User: The target is bis(5'-nucleosyl)-tetraphosphatase [asymmetrical].

Target sequence: MDKSCGVVLFNSGKVLLLRHSSISSRGGGHWDFPKGHIDDGETEIQTALRELVEETGIEQVKVVDGFRDTIIYTFSGGQEQIGKEVVFFLATTKESKVTLSHEHIDYSWLDFDSAFSRLTYDNARQVLRNAIEFYVNV

Starting minibinder sequence: GEEERIDRYKVRLRELVPFFARLLQRIRNLDRPSREEQELLRANREKMEEAFEVMFYLMMNGVEISEEALRVFRRVLEAMIALVDAEEEEARRR

A model of the two together, with the target as the first chain:
Amino acid sequence: MDKSCGVVLFNSGKVLLLRHSSISSRGGGHWDFPKGHIDDGETEIQTALRELVEETGIEQVKVVDGFRDTIIYTFSGGQEQIGKEVVFFLATTKESKVTLSHEHIDYSWLDFDSAFSRLTYDNARQVLRNAIEFYVNV
Amino acid sequence: GEEERIDRYKVRLRELVPFFARLLQRIRNLDRPSREEQELLRANREKMEEAFEVMFYLMMNGVEISEEALRVFRRVLEAMIALVDAEEEEARRR
């Protein structure tokens, strides 16, 4: 099981999405939340925050306690199906400046209805829905 | 600065909450709005975006939000999701 951890990151009523380059990801050009592979010895939240900093340069965040959402899917790795698990946390920031890593070709701070439209995959759209619903209930 | 924006947003929230409370009374079923209700929501898309901006900014800065405002806001969220779902369904038929 391949595992990544990421962050649904709000800045007021906007959420941060990144666009992966074709060199670094499956199919390239897909819009998704900041995320990356878990390293040996890291916790899930350590991974999510490290990947956020590496991919965006954003360091000053406030994690929203109690939100943890998981998506699981498969993708083809030649003749085999490979399972993937991604764990998402929720955080807020007042920083808007993004410095992209070489793995990404674009970013956007999107209002929520635009973010629902921009996200490539239905499971990521469900994560966004869950995060907004969680935040309005805290 | 932030204090001035917080004050502006508190004033704006006092306007937006009753606006959406009235608007959403015109929607019979938020889960499945009629075509006319979808047009009403679409006409107010920018105000829905503003409501999210105002509410979430205040919450992010520790401002206590009334239960009435939160209830209206949850209904605005339901309305936005229903509109997005309807627009995606229409796109698939094309």

Reply: Every structure and binding outcome here is a prediction from a modelled interface, not a measurement.

User: The first step edits the binder's Phe73 to Ile, Leu77 to Phe and Asp85 to His. Is that an improvement over the start?

Reply: No, it is predicted to be a large setback. In the starting binder, Leu77 rests against the target's Ile132 and Glu133, Asp85 forms a salt bridge with target Arg129, and Phe73 has no lasting contact. The variant cannot be placed reliably on the target, so contacts cannot tell us which edit is responsible. The start remains the current lead.

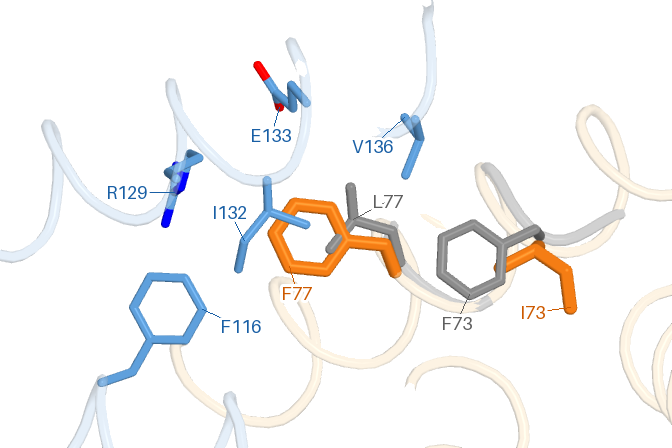
Leu77 to Phe and Phe73 to Ile are overlaid on the earlier pose, with old side chains gray, new ones orange and target residues, including Ile132, Glu133 and Val136, blue. Dashes in these pictures mark polar contacts in a single prediction; the text counts only contacts that most of the models share.

User: Will the target be bound less tightly after Glu2 to Asp and Phe56 to Trp?

Reply: Yes, far less tightly, by prediction. Binder Glu2 pairs with target Lys94, while binder Phe56 nestles among the target's Phe10, Ser12, Phe112, Tyr135 and Val136. No dependable pose emerges for the variant. Since Asp keeps the charge, the likelier cause is that tryptophan's larger ring fits poorly.

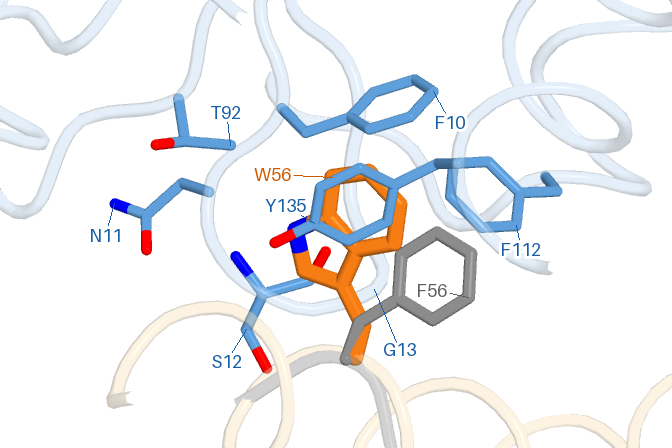
Phe56 to Trp is overlaid on the earlier pose near target Phe10, Ser12, Phe112 and Tyr135.

User: In what direction, if any, would Glu49 to Arg and Leu77 to Ala move binding?

Reply: Sharply upward, in the prediction. Glu49, on the binder's second helix, holds a negative charge near the target's Asp111 and Asp113. Arg forms salt bridges with both and a hydrogen bond to target Ser114. Binder Ala77 only grazes target Phe112 and Ile132, so turning repulsion into attraction probably explains the gain, though neither edit is tested alone. Both enter the current lead.

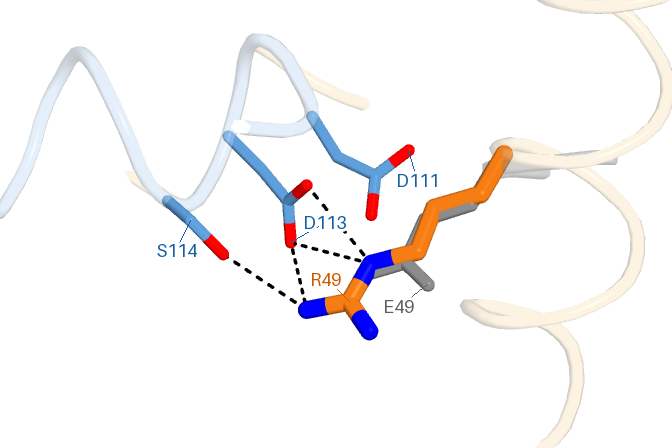
Glu49 to Arg is shown with target Asp111, Asp113 and Ser114.

User: True or false: with Arg5 to Tyr, Phe56 to Arg and Met59 to Tyr, the variant binds less tightly than the current lead.

Reply: True, its predicted binding is much weaker. Beforehand, the binder's Arg5 just brushes target Ser12, and its Phe56 and Met59 both lean on target Tyr135. The variant has no trustworthy pose. Putting a charge into Phe56's largely nonpolar site is a plausible cause, but the other edits may contribute.

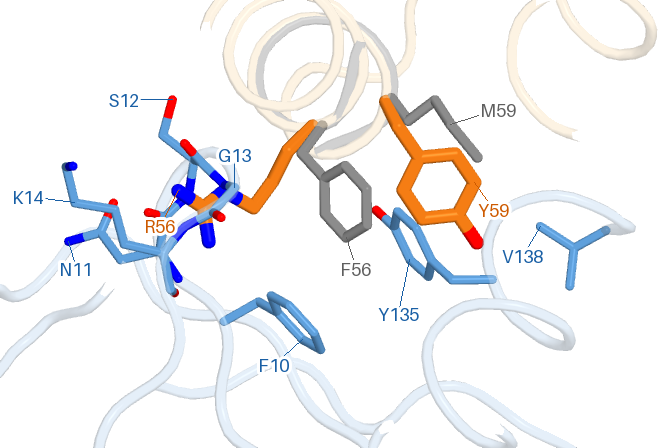
Phe56 to Arg and Met59 to Tyr are overlaid on the earlier pose near target Phe10, Ser12 and Tyr135.

User: Are Glu53 to Arg and Glu89 to Asp predicted to strengthen or weaken binding?

Reply: They are predicted to weaken it greatly. Binder Glu53 lightly touches target Ser12 and Gly13. Arg53 instead pairs with target Asp111, and binder Arg49 loses its own bridge to that residue, suggesting that the arginines compete. Binder position 89 makes no persistent contact with either side chain.

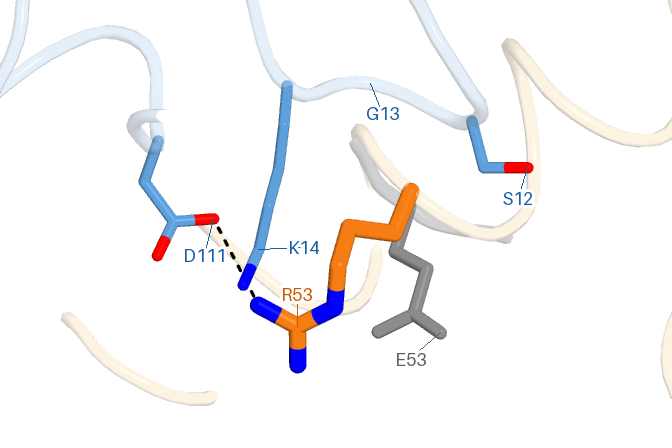
Glu53 to Arg is shown with target Ser12, Gly13 and Asp111.

User: Would Ile81 to Val and Glu88 to Asn likely compromise the binder's hold?

Reply: Yes, the modelled hold loosens. On the binder's third helix, Val81 keeps Ile's contact with target Arg129 and trades target Phe116 for Phe112. Binder Asn88 gives up Glu's salt bridge to target Arg125 and scarcely reaches target Ser117. The lost charge pair may be the greater cost.

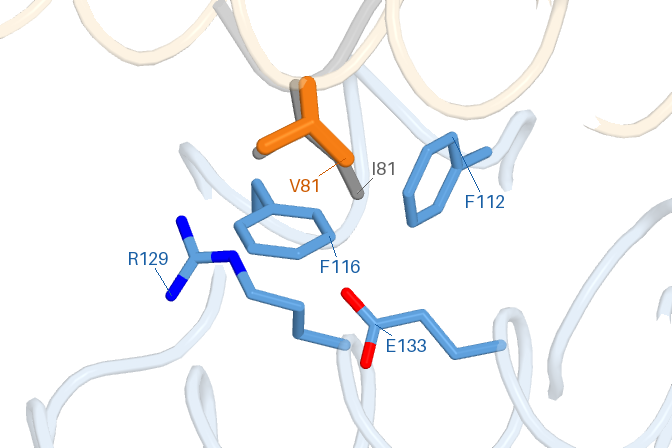
Ile81 to Val is shown with target Phe112, Phe116 and Arg129.

User: Do Met59 to Lys, Ala77 to Leu and Asp85 to Ser improve on the current lead?

Reply: Yes, they are a predicted improvement. Binder Lys59 lies against target Tyr135 as Met does, and adds hydrogen bonds to the backbone of target Tyr135 and Val138. Lysine suits this spot, with a nonpolar stem and a tip that donates hydrogen bonds. The restored binder Leu77 meets target Phe112, Ile132 and Glu133, while binder Ser85 loses the bridge to target Arg129. The credit cannot be divided, and all three join the current lead.

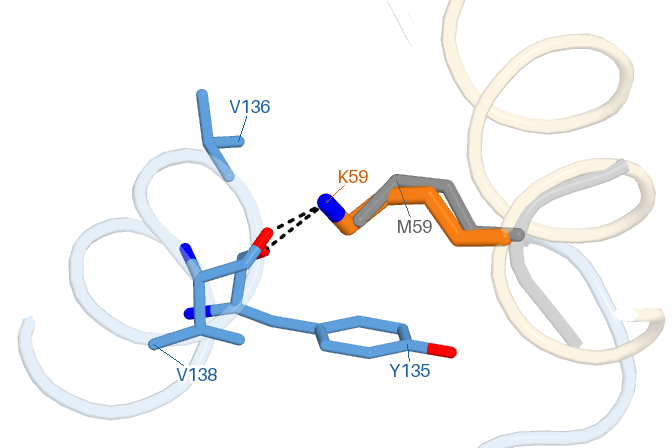
Met59 to Lys is shown with target Tyr135, Val136 and Val138.

User: Will the target be held less tightly after Phe73 to Met and Ile81 to Val?

Reply: No, about equally tightly in the model. Binder position 73 skims target Val136 either way, and binder Val81 keeps Ile's contacts with target Phe112 and Arg129. That tolerance points to Glu88 to Asn as the cause of the earlier loss, though the surrounding sequence differs. Neither edit is kept.

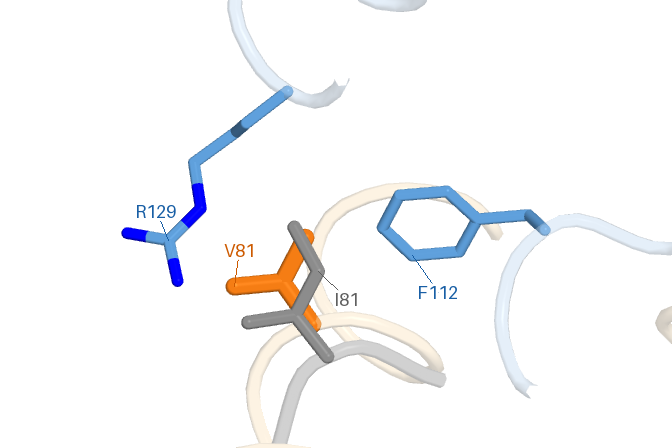
Ile81 to Val is shown with target Phe112 and Arg129.

User: Which way, if any, would Leu70 to Tyr, Phe73 to Val and Val84 to Arg move binding?

Reply: Steeply downward, by prediction. The binder's Leu70 and Phe73 hardly reach target Val136, whereas its Val84 sits against target Asp113 and Phe116. A long, charged arginine may not fit there, but without a reliable pose the cause stays open.

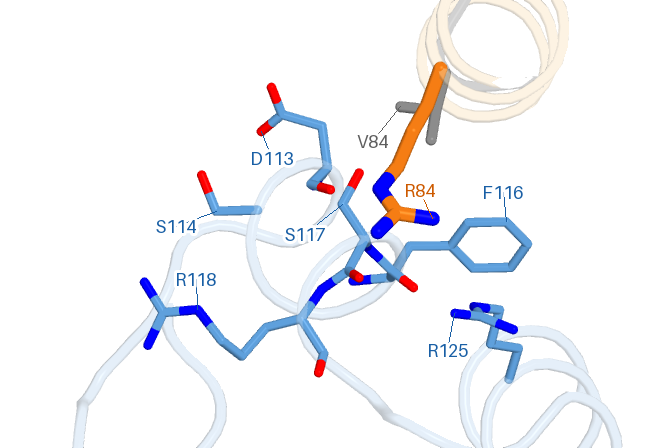
Val84 to Arg is overlaid on the earlier pose near target Asp113, Phe116 and Arg125.

User: True or false: Arg49 to Asn, Phe56 to His and Val84 to Leu give looser binding than the current lead.

Reply: True, computed binding is far looser. Binder Asn49 hydrogen-bonds to the backbone of target Asp113 but lacks Arg's salt bridges. Binder His56 bonds to the backbone of target Ser12 and Gly13, yet loses Phe's packing against target Ile132 and Val136. Binder Leu84 keeps Val's partners. The new hydrogen bonds apparently cannot repay the lost charge pairing and nonpolar contact.

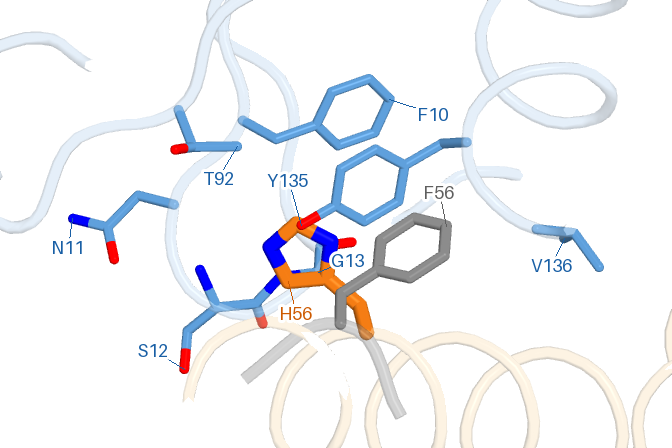
Phe56 to His is shown with target Phe10, Ser12, Gly13 and Tyr135.

User: Are Glu2 to Asp and Leu77 to Ile expected to strengthen or weaken binding?

Reply: Neither; predicted binding stays about the same. Binder Asp2 preserves the salt bridge to target Lys94, and binder Ile77 keeps target Phe112 and Ile132 while letting go of Glu133. This supports Phe56 to Trp as the harmful edit in the second step. The current lead is unchanged.

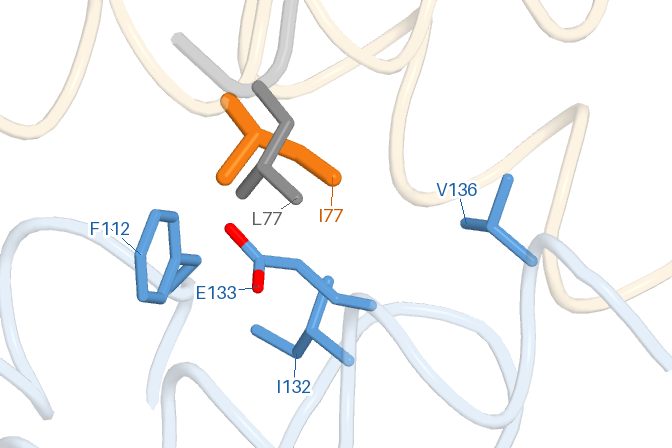
Leu77 to Ile is shown with target Phe112, Ile132 and Glu133.

User: Would Phe52 to Leu and Leu77 to Met likely compromise the hold?

Reply: Yes, a weaker hold is predicted. Binder position 52 shifts from target Ile132 to Phe112, while binder Met77 retains Leu's partners. Nearby, the binder's Glu53, Phe56 and Tyr57 lose contacts with the target's Gly13, Val136 and Ser12, respectively. Removing the ring may alter how the second helix sits.

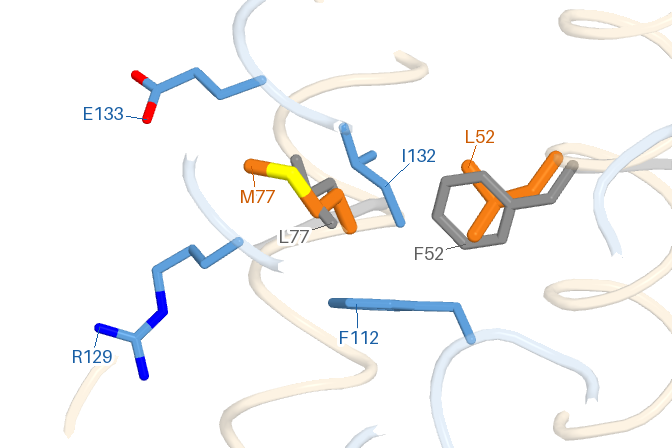
Leu77 to Met and Phe52 to Leu are shown with target Phe112, Ile132 and Glu133.

User: Is the variant with Glu53 to Leu and Leu77 to Trp an improvement?

Reply: No, it is predicted to be on par, so the current lead stays. Binder Leu53 loses Glu's hydrogen bond to the backbone of target Gly13. Binder Trp77 keeps target Phe112 and Ile132 and reaches Arg129 in place of Glu133. There seems to be room for a large ring, although the edits could offset each other.

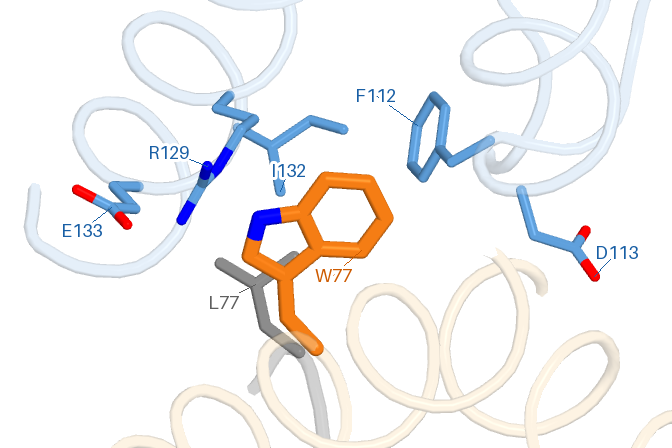
Leu77 to Trp is shown with target Phe112, Arg129 and Ile132.

User: Will binding be less tight after Lys59 to Phe and Leu77 to Tyr?

Reply: Yes, much less tight in the prediction. Binder Phe59 still touches target Tyr135, but its ring cannot make lysine's hydrogen bonds to the target backbone. Binder Tyr77 keeps Leu's partners, adds target Arg129 and hydrogen-bonds to target Glu133. Since Trp is tolerated there, losing Lys59 is the likelier cause.

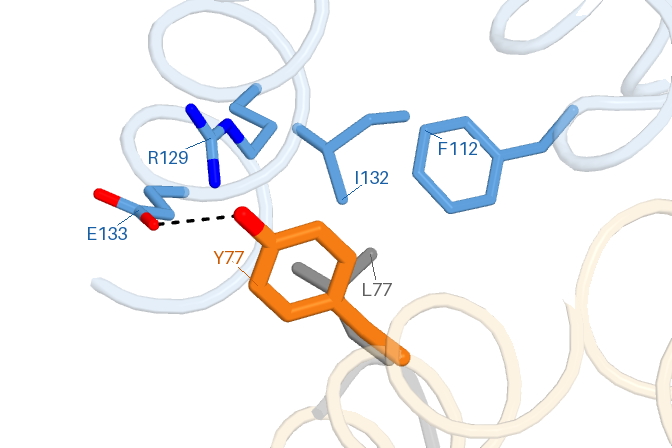
Leu77 to Tyr is shown with target Phe112, Arg129, Ile132 and Glu133.

User: In what direction, if any, would Met60 to Asn and Phe73 to Met shift binding?

Reply: Upward, according to the model. Binder Met60 lies against target Ser12 and Thr92. Asn60 instead hydrogen-bonds to Thr92 and, through its backbone, to target Lys62 and Tyr135, so a small polar residue appears to suit this spot. Binder position 73 still only grazes target Val136, and Met there was part of a neutral step earlier, which suggests Asn60 matters more without proving it. Both enter the current lead.

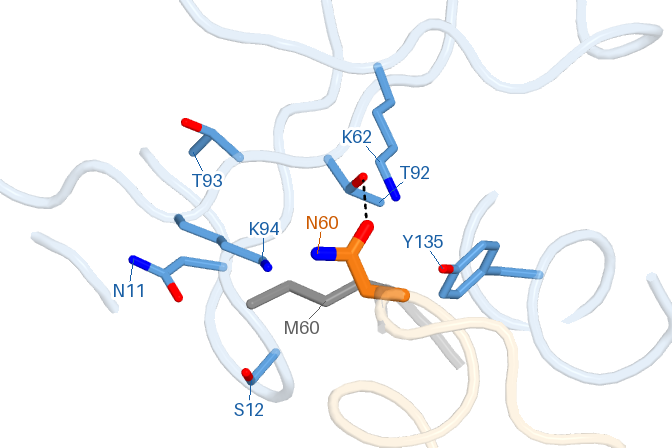
Met60 to Asn is shown with target Lys62, Thr92 and Tyr135.

User: True or false: Phe52 to Glu and Lys59 to Ile leave the target less tightly bound.

Reply: True, predicted binding falls a long way. Binder Phe52 presses on target Phe112 and Ile132, whereas Glu makes only glancing contact and brings a charge to a nonpolar patch. Binder Ile59 still meets target Tyr135 but loses the hydrogen bonds to the backbone of target Tyr135, Val136 and Val138. Both edits plausibly hurt, and neither is kept.

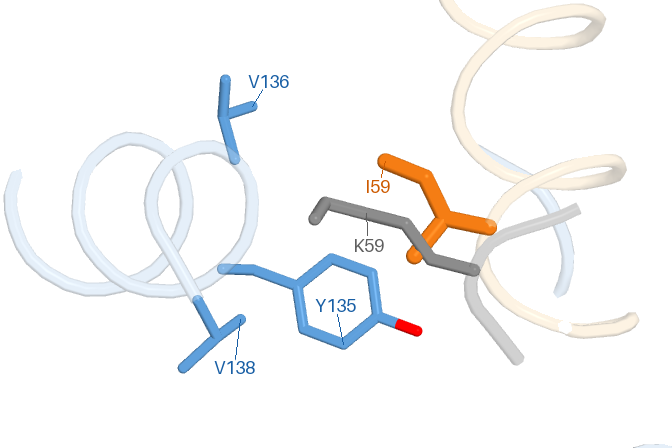
Lys59 to Ile is shown with target Tyr135, Val136 and Val138.

User: Which design comes out best, and what does this target want from a binder?

Reply: The best is the current lead, predicted to bind far better than the start. It carries Glu49 to Arg, Met59 to Lys, Met60 to Asn, Phe73 to Met and Asp85 to Ser.

Final sequence: GEEERIDRYKVRLRELVPFFARLLQRIRNLDRPSREEQELLRANREKMREAFEVMFYLKNNGVEISEEALRVMRRVLEAMIALVSAEEEEARRR

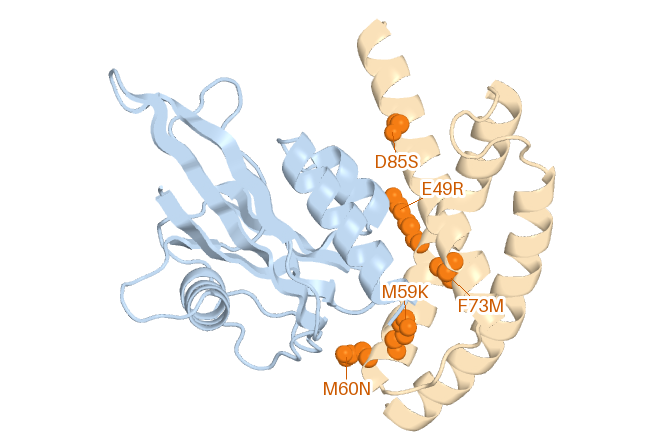
The whole final complex is shown with the target pale blue, the binder pale orange and side chains that differ from the start as orange spheres.

The predictions favor a nonpolar center on the binder's second helix, with Phe52 against target Phe112 and Ile132, and Phe56 also reaching target Phe10, Tyr135 and Val136. Around it they favor matched polar groups: binder Arg49 facing target Asp111 and Asp113, binder Lys59 bonding to the backbone at the target's C-terminal end, and binder Asn60 beside target Thr92.

On the binder's third helix, Leu77, Met80, Ile81 and Val84 extend the nonpolar surface, with apparent latitude for Ile or Trp at 77 and Val at 81.

Because the edits come in groups, the cautions are inferences. On the binder, the predictions argue against an acidic or neutral residue at 49, replacing either central phenylalanine, a competing arginine at 53, a purely nonpolar side chain at 59 and removing the negative charge at 88.